# Design review: a nanobody against ArsD

The starting nanobody covers a mixed surface on ArsD, the arsenical resistance operon transcriptional repressor from Lentisphaerota. Hydrophobic strand and helix residues lie among acidic side chains, and the footprint extends onto the cysteine-rich tail.

Target sequence: MKTLKIYDPPMCCSTGVCGPSVNSELVSFAGTVNGLKKAGINVERYNLSQQPQAFVMNPEVQRFLKEKGQQGLPIIFFNDDVAFEGRYPSRQELLDIVNIDSFPSENCKCKEGSKCCSGN

Starting nanobody: QVQLVESGGGSVQAGGSLRLSCAASGTHSRLFTMGWFRQAPGKEREGVAALYVRNGKPYYADSVKGRFTVSLDNAKNTVYLQMNSLKPEDTALYYCAAAKPYHSDVFEPENYDYWGQGTQVTVSA

In silico complex, binder last:
Amino acid sequence: MKTLKIYDPPMCCSTGVCGPSVNSELVSFAGTVNGLKKAGINVERYNLSQQPQAFVMNPEVQRFLKEKGQQGLPIIFFNDDVAFEGRYPSRQELLDIVNIDSFPSENCKCKEGSKCCSGN
Amino acid sequence: QVQLVESGGGSVQAGGSLRLSCAASGTHSRLFTMGWFRQAPGKEREGVAALYVRNGKPYYADSVKGRFTVSLDNAKNTVYLQMNSLKPEDTALYYCAAAKPYHSDVFEPENYDYWGQGTQVTVSA
Repeated sequence: MKTLKIYDPPMCCSTGVCGPSVNSELVSFAGTVNGLKKAGINVERYNLSQQPQAFVMNPEVQRFLKEKGQQGLPIIFFNDDVAFEGRYPSRQELLDIVNIDSFPSENCKCKEGSKCCSGN
Repeated sequence: QVQLVESGGGSVQAGGSLRLSCAASGTHSRLFTMGWFRQAPGKEREGVAALYVRNGKPYYADSVKGRFTVSLDNAKNTVYLQMNSLKPEDTALYYCAAAKPYHSDVFEPENYDYWGQGTQVTVSA
């Protein structure tokens, strides 16, 4: 089962998209997360102000907070591996991560125009 | 936190082979990416080879494809770089690097959180 766990900084609601003055990055991220839920990805999302117990109950999140503080949030896990820290990924990055186990061996993982577009 | 220790560098004649090793220690969770970079005198650090730890899939710079092989031993938390058919232009200080989070550009140095001290590879004509 594919599981995405999202630990947000303090927010007034579960997505941070809860009033007229919202960050466009958070709107885009919320839309992508909703699409992943509809595609059958199990998504758990917590923020430090509304679900602090979730942060206490995850030892990796506690270590992260000790090392980087709450200013280092968000931290996002895919199947218990850290996938993103300190930023919200793009739609394509989220799609890449939820399909990481299906990547072909010759897939290119470089910027467009890079000399690294050869697998193996 | 995470410490990376390279070994296996040295001097070899053109056409020869070397195998670099990089042992990772001090992590409580899986590193997402491990890779090799190199820096020749007067040049910028460049990516050589990398893999995602989760799926083991390797990626290579065009300049080393077919000659170098990156691999992972999960049991030892160790990544290897087998370098065959070495050329004088492969002469550089080789660095092991690792990232906890995912990044799509595996050869961008800014995407890596942990770096080894480097091991010198010298290829004589």

Numbering is sequential along each chain and follows no antibody scheme. Every structure here is modeled, and every verdict on binding is a prediction from the modeled interface rather than a measurement.

## Y52->N and P58->T

Y52->N with P58->T is predicted to weaken binding greatly. In the binder's CDR2, Y52 rests against target I100, F103 and K109, while P58 grazes target G119. The candidate has no reliable pose to show which mutation is responsible, and the starting nanobody remains the working design.

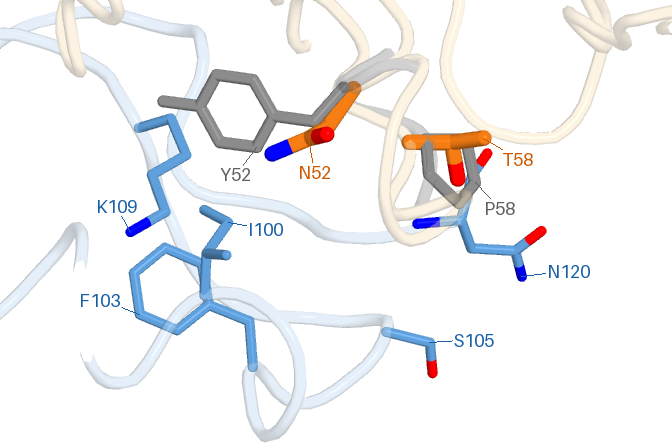
Y52->N and P58->T are laid onto the earlier pose, with old side chains gray, new ones orange and target residues, including I100, F103 and K109, blue. Each close-up shows one of several predicted models, with close polar atoms joined by dashes; the discussion ignores those that don't recur across predictions.

## F32->Y and R54->Y

Predicted affinity falls sharply with F32->Y and R54->Y. F32 in CDR1 sits against target D81, V82, A83, I97 and I100, and R54 in CDR2 forms salt bridges with target D81 and D101. Adding a hydroxyl to a mostly nonpolar site or removing the charge could be costly, but the pose is too uncertain to tell.

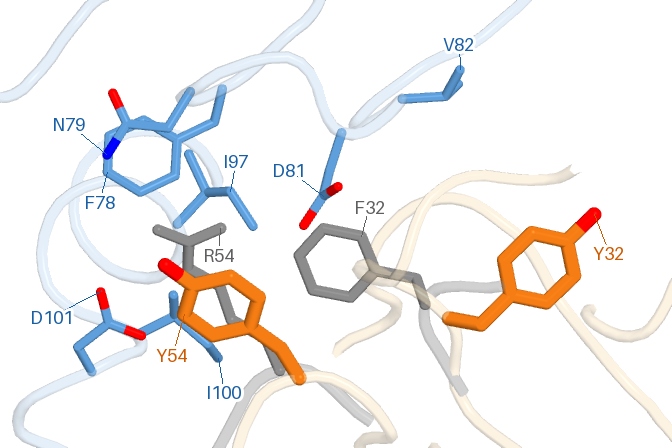
F32->Y and R54->Y are overlaid on the earlier pose near target D81, V82, I97 and D101.

## S29->K and F107->L

Applied together, S29->K and F107->L are predicted to be detrimental to binding. S29 in CDR1 hydrogen-bonds to target E60, and F107 in CDR3 leans on target C116. Lysine could in principle pair with the glutamate, but no dependable pose supports that, and both mutations are dropped.

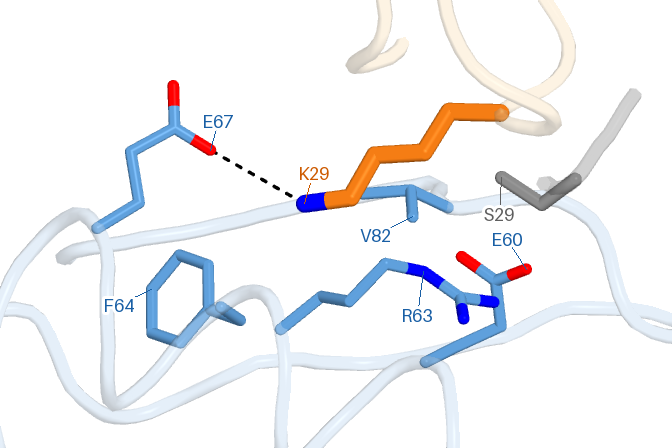
S29->K is shown beside target E60, R63 and E67.

## K57->Y

With K57->Y, the modeled complex seems much more loosely bound. K57 in CDR2 only brushes target F103, P104 and S105, and the tyrosine cannot be placed reliably. Such light contacts do not explain so large a loss.

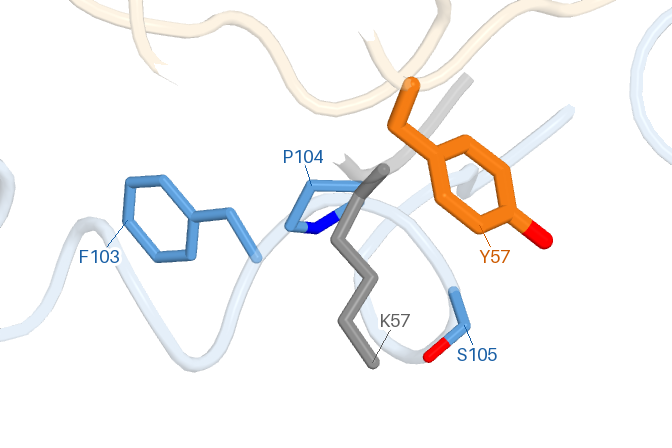
K57->Y is shown with target F103, P104 and S105.

## F107->K

With F107->K in place, predicted binding is weaker than for the working design. A charged side chain replaces the ring that meets target C116, and the pose becomes uncertain. Both candidates that replace this phenylalanine lose ground, suggesting that the ring helps through packing or by shaping CDR3.

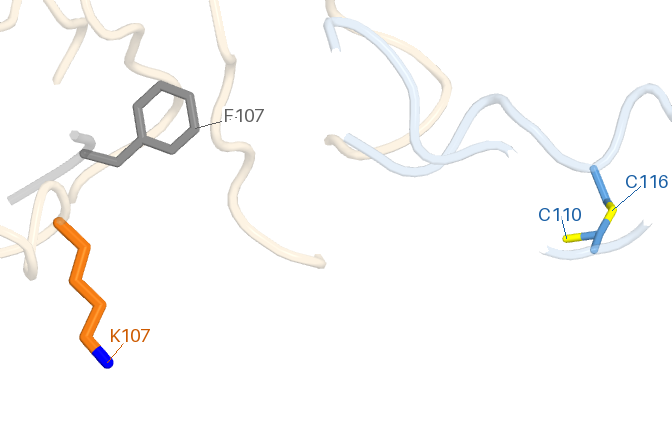
F107->K is shown with target C110 and C116.

## F32->W and P101->L

Relative to the working design, F32->W with P101->L makes a better predicted binder. Binder W32 keeps the packing against target V82, A83, I97 and I100, gives up D81, and hydrogen-bonds to the V82 backbone, which a phenylalanine side chain cannot do. In CDR3, P101 meets only target F84, whereas L101 lies along the strand from V82 to E85.

The pose shifts: binder K100 pairs with target E85, binder Y102 and N55 pack against target E93 and I100 respectively, and binder H28 leaves target R63. Fuller coverage of the strand plausibly explains the gain, though neither mutation is isolated. Both enter the working design.

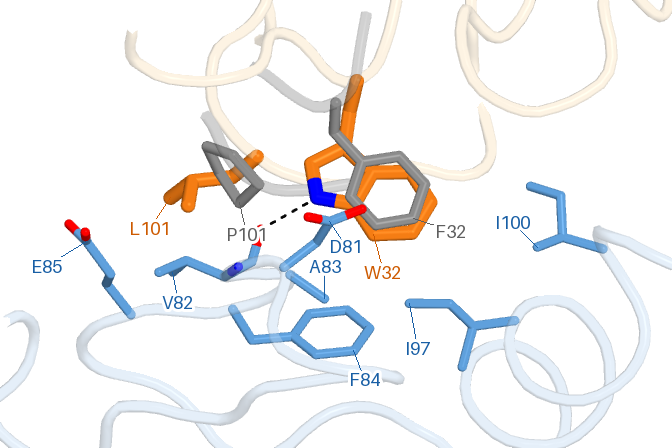
F32->W and P101->L are shown with target D81 through E85, I97 and I100.

## R54->Y and S104->A

R54->Y with S104->A is predicted to weaken binding. Binder Y54 trades the salt bridges to target D81 and D101 for packing against F78 and I100 and hydrogen bonds to N79 and D101. In CDR3, S104 grazes target E93, while A104 grazes D96. As the pose moves, binder Y102 loses its packing with target E93 and its hydrogen bond to D96, which may outweigh the new contacts.

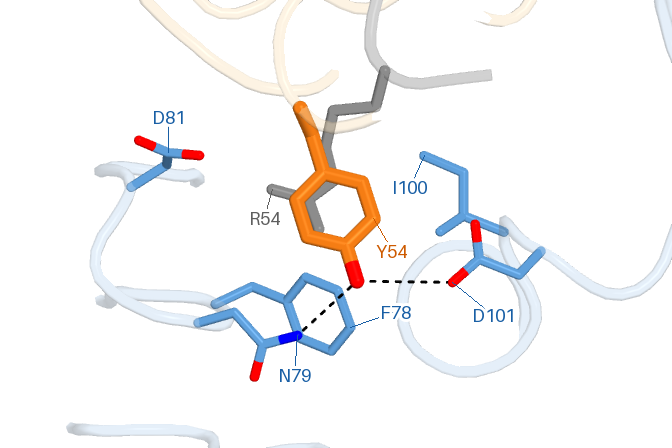
R54->Y is shown among target F78, N79, D81, I100 and D101.

## R30->Y and P58->Y

Predicted affinity drops steeply with R30->Y and P58->Y. R30 in CDR1 lies against target D81 and forms a salt bridge that tyrosine cannot reproduce, while binder P58 hardly reaches target E106. The lost charge pair is a plausible cause, but no clear pose emerges, and both candidates that replace P58 fare badly.

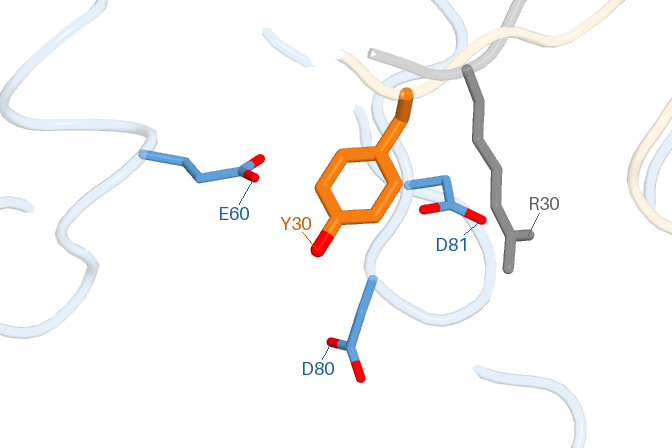
R30->Y is shown near target E60, D80 and D81.

## Y52->A and G56->K

In this binder, Y52->A with G56->K is predicted to harm binding. Binder A52 loses the tyrosine's contact with target I100, and CDR2 position 56 has no stable contact before or after. In the shifted pose, binder N55 and K57 engage target D96, while binder W32 and N55 lose contacts with target I100 and binder R54 loses its bridge to target D101. These exchanges do not clearly explain the decline.

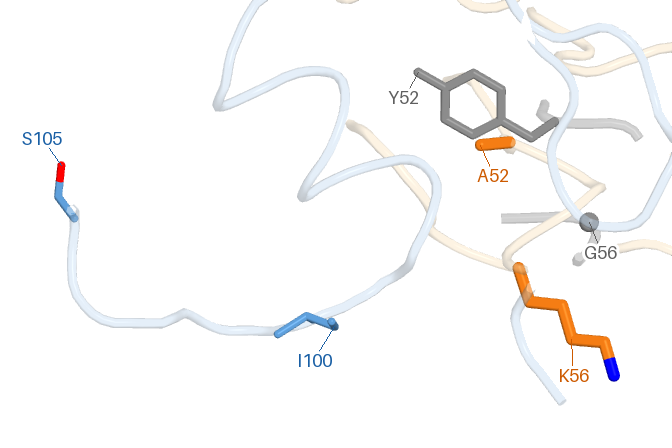
Y52->A and G56->K are shown with target I100 and S105.

## G56->Y and Y102->L

With G56->Y and Y102->L, the modeled complex seems about as tightly bound. Binder Y56 finds no lasting partner. In CDR3, L102 preserves the backbone hydrogen bonds to target A83 and R87 and the packing against F84, E93 and I97, but lacks tyrosine's hydrogen bond to D96.

Binder S104 gains hydrogen bonds to target E93 as CDR2 loses contacts with target I100 and D101. Leucine appears to do much of tyrosine's job, but neither mutation is carried forward.

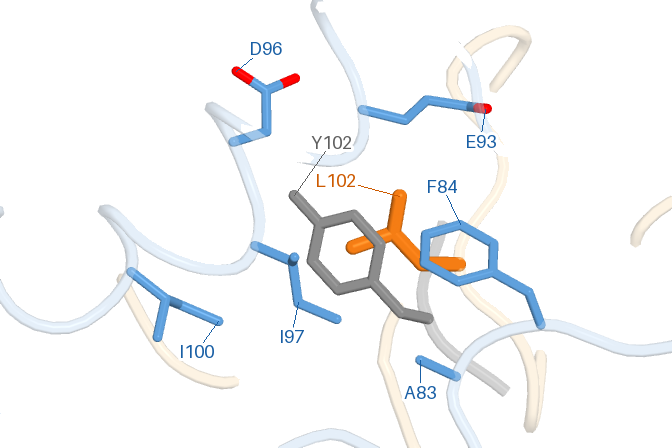
Y102->L is shown with target A83, F84, E93, D96 and I97.

## Y52->N and G56->N

With Y52->N and G56->N in place, predicted binding is stronger than for the working design. Neither asparagine holds a steady contact, and binder Y52's packing against target I100 disappears. The binder resettles, pressing R54 against target D81 and Y102 against target D96, while its W32, N55 and R54 lose contacts with target I100 and D101.

The same losses accompany the poorer Y52->A and G56->K candidate, so they do not decide the outcome. The benefit may be indirect, through the shape of CDR2. Y52->N also fares badly alongside P58->T in the starting design, so credit stays with the pair, and both are kept.

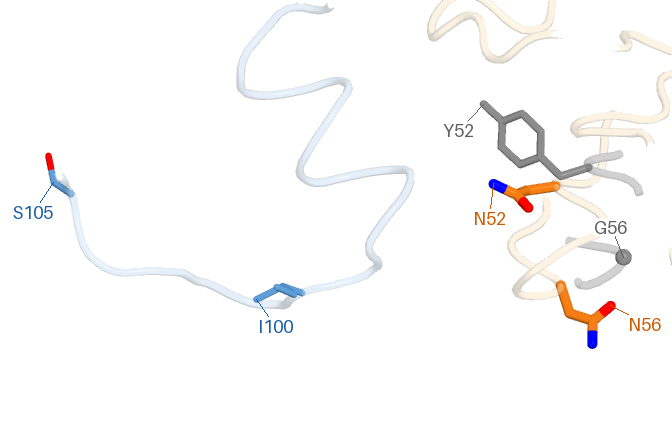
Y52->N and G56->N are shown with target I100 and S105.

## K100->R

Relative to the working design, K100->R gives a better predicted binder. By this stage, K100 in CDR3 merely skims target V82, whereas arginine forms a salt bridge with target E85. Its longer reach and broad charged group probably suit that pairing well enough to offset the nearby positive charge of target K68. The mutation joins the working design.

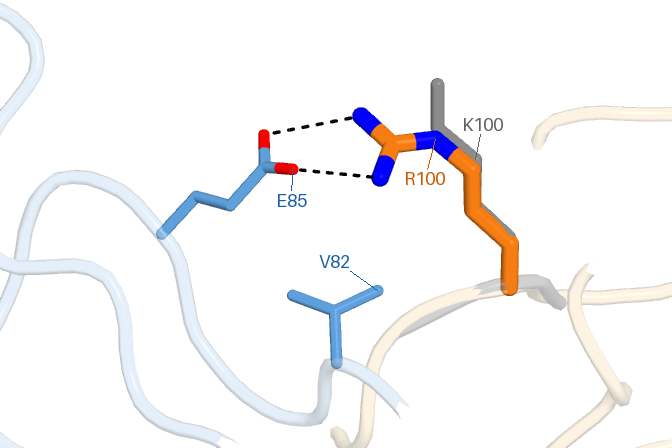
K100->R is shown with target V82 and E85.

## R54->L

R54->L is predicted to leave binding essentially unchanged. The salt bridge and packing with target D81 give way to leucine packing against I100, and the shifted pose returns binder W32 and N55 to that same target residue. These contacts seem to compensate for the lost charge pair. The working design keeps R54.

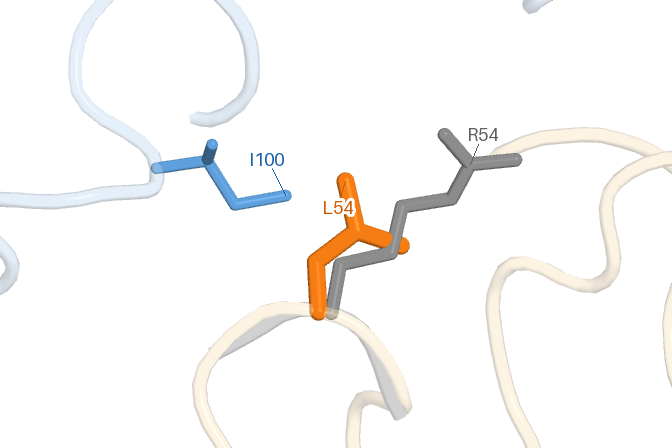
R54->L is shown beside target I100, with the old binder laid onto the new pose.

## N55->L and Y102->P

Predicted affinity is greatly diminished by N55->L with Y102->P. Binder N55 only grazes target D96 and N99, but binder Y102 bonds backbone to backbone with target A83 and nestles against F84, E93, D96 and I97. Proline lacks both a backbone NH and tyrosine's reach, making it the likelier culprit, though the mutations are not separated and the pose is unresolved.

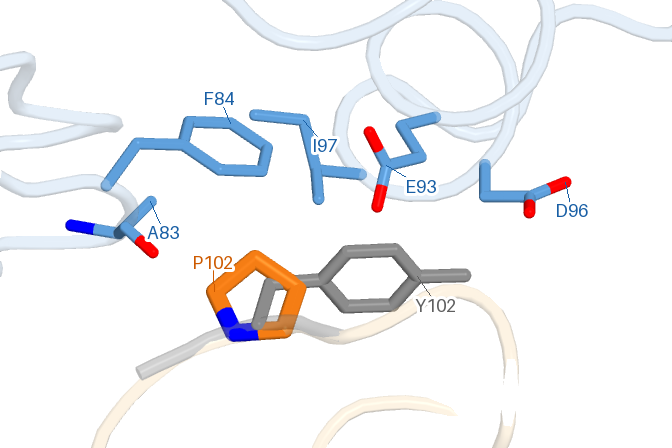
Y102->P is overlaid on the earlier pose near target A83, F84, E93, D96 and I97.

## W32->F and H103->Y

Applied to the working design, W32->F with H103->Y is predicted to be strongly detrimental to binding. Binder F32 still meets target A83 and I97 but loses tryptophan's contact with F78 and its hydrogen bond to the V82 backbone. CDR3 position 103 touches target R87 and E93 only lightly either way.

Binder R54 also shifts from its salt bridge with target D81 to the V82 backbone. The contacts point toward the missing indole, although H103->Y may contribute.

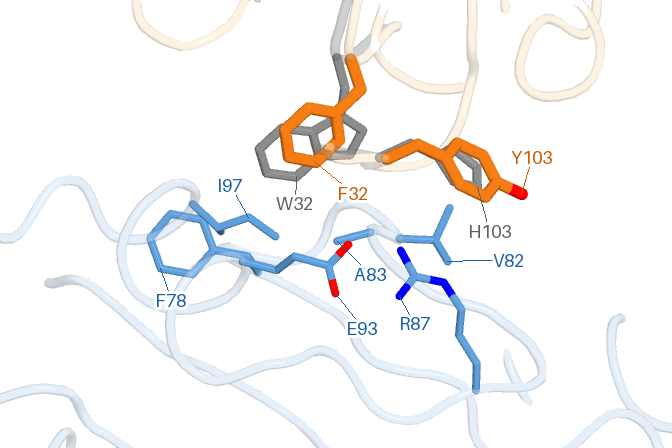
W32->F and H103->Y are shown with target F78, V82, A83, R87, E93 and I97.

## R100->S and Y102->R

With R100->S and Y102->R, the modeled complex seems far more loosely bound. Serine cannot keep the salt bridge to target E85, and arginine puts a charge where tyrosine lies against target F84 and I97. Either could hurt, and no trustworthy pose distinguishes them.

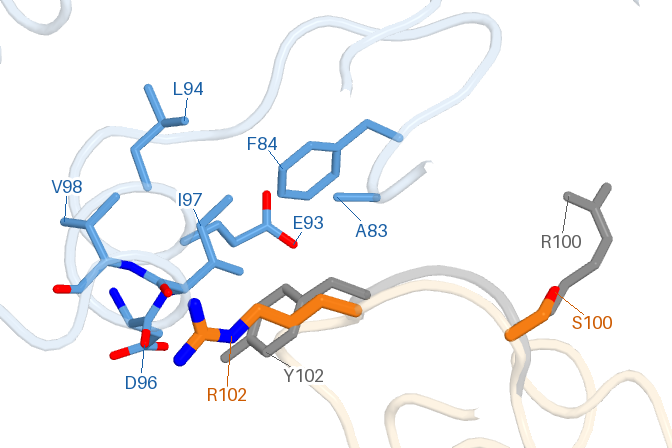
R100->S and Y102->R are overlaid on the earlier pose near target A83, F84, E93 and I97.

## Y102->R

With Y102->R alone, predicted binding is far weaker than for the working design. Target E93 and D96 might look inviting for arginine, but the tyrosine it replaces also packs against nonpolar F84 and I97. The pose is uncertain, yet the earlier tolerance of leucine suggests that this site favors hydrophobic bulk over a complementary charge.

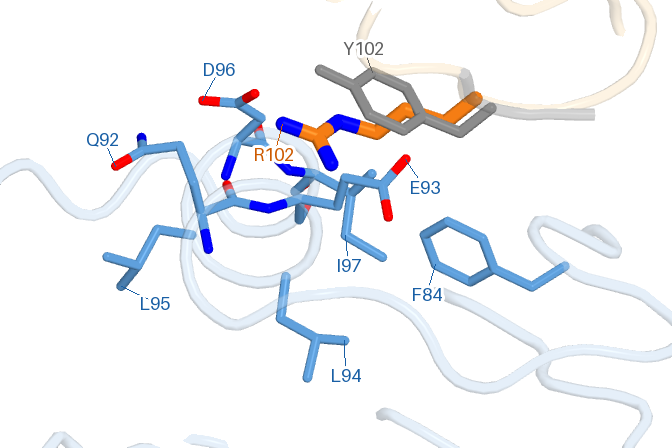
Y102->R is overlaid on the earlier pose beside target F84 and Q92 through I97.

## Y102->R and H103->D

Relative to the working design, Y102->R with H103->D makes a much poorer predicted binder. Binder H103 sits at the edge of target R87 and E93, where aspartate could be attracted by one and repelled by the other. No reliable pose forms, and the added acid does not rescue Y102->R.

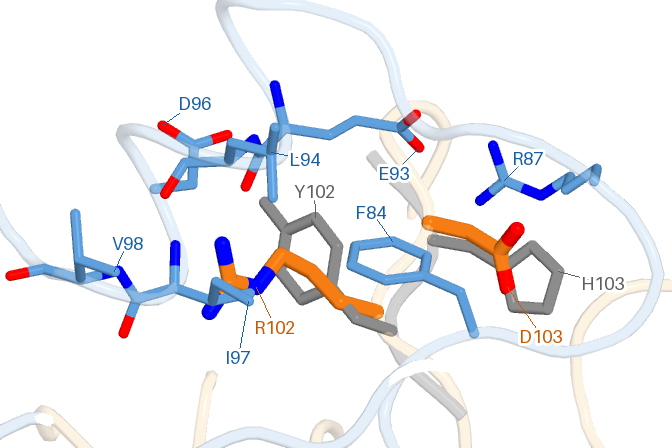
Y102->R and H103->D are overlaid on the earlier pose near target F84, R87, E93 and I97.

## The resulting design

The best design carries F32->W, Y52->N, G56->N, K100->R and P101->L. It is predicted to bind far better than the starting nanobody, and its interface is modeled with confidence.

Final sequence: QVQLVESGGGSVQAGGSLRLSCAASGTHSRLWTMGWFRQAPGKEREGVAALNVRNNKPYYADSVKGRFTVSLDNAKNTVYLQMNSLKPEDTALYYCAAARLYHSDVFEPENYDYWGQGTQVTVSA

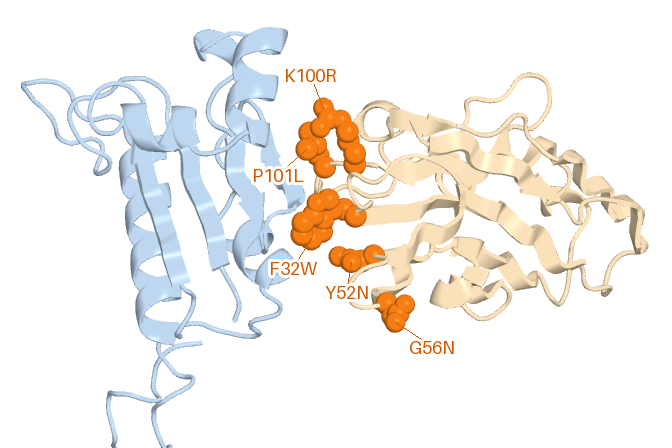
The whole final complex shows the target in pale blue and the binder in pale orange, with side chains that differ from the start as orange spheres.

## What this target wants from a binder

The predictions favor hydrophobic coverage of the target's V82 to E85 strand and neighboring F78 and I97, secured by hydrogen bonds to the strand's backbone. On the binder, that means tryptophan at 32, leucine at 101 and a sizable uncharged residue at 102 whose backbone can pair with target A83. Tyrosine serves there, and leucine appears tolerated.

Around this core, they favor positive side chains facing target acids: binder R100 at E85, and binder R30 and R54 at D81. Only R100 has a benefit shown by a single mutation, and position 54 accepts leucine about equally well. Binder N52 and N56 are favored as a pair, despite making no steady contact.

The predictions argue against arginine at binder position 102 and, from paired mutations only, against proline there, a return to phenylalanine at 32, or replacing R30 or P58. K57->Y and F107->K both lower predicted binding in the starting design, so positions outside the core also call for care.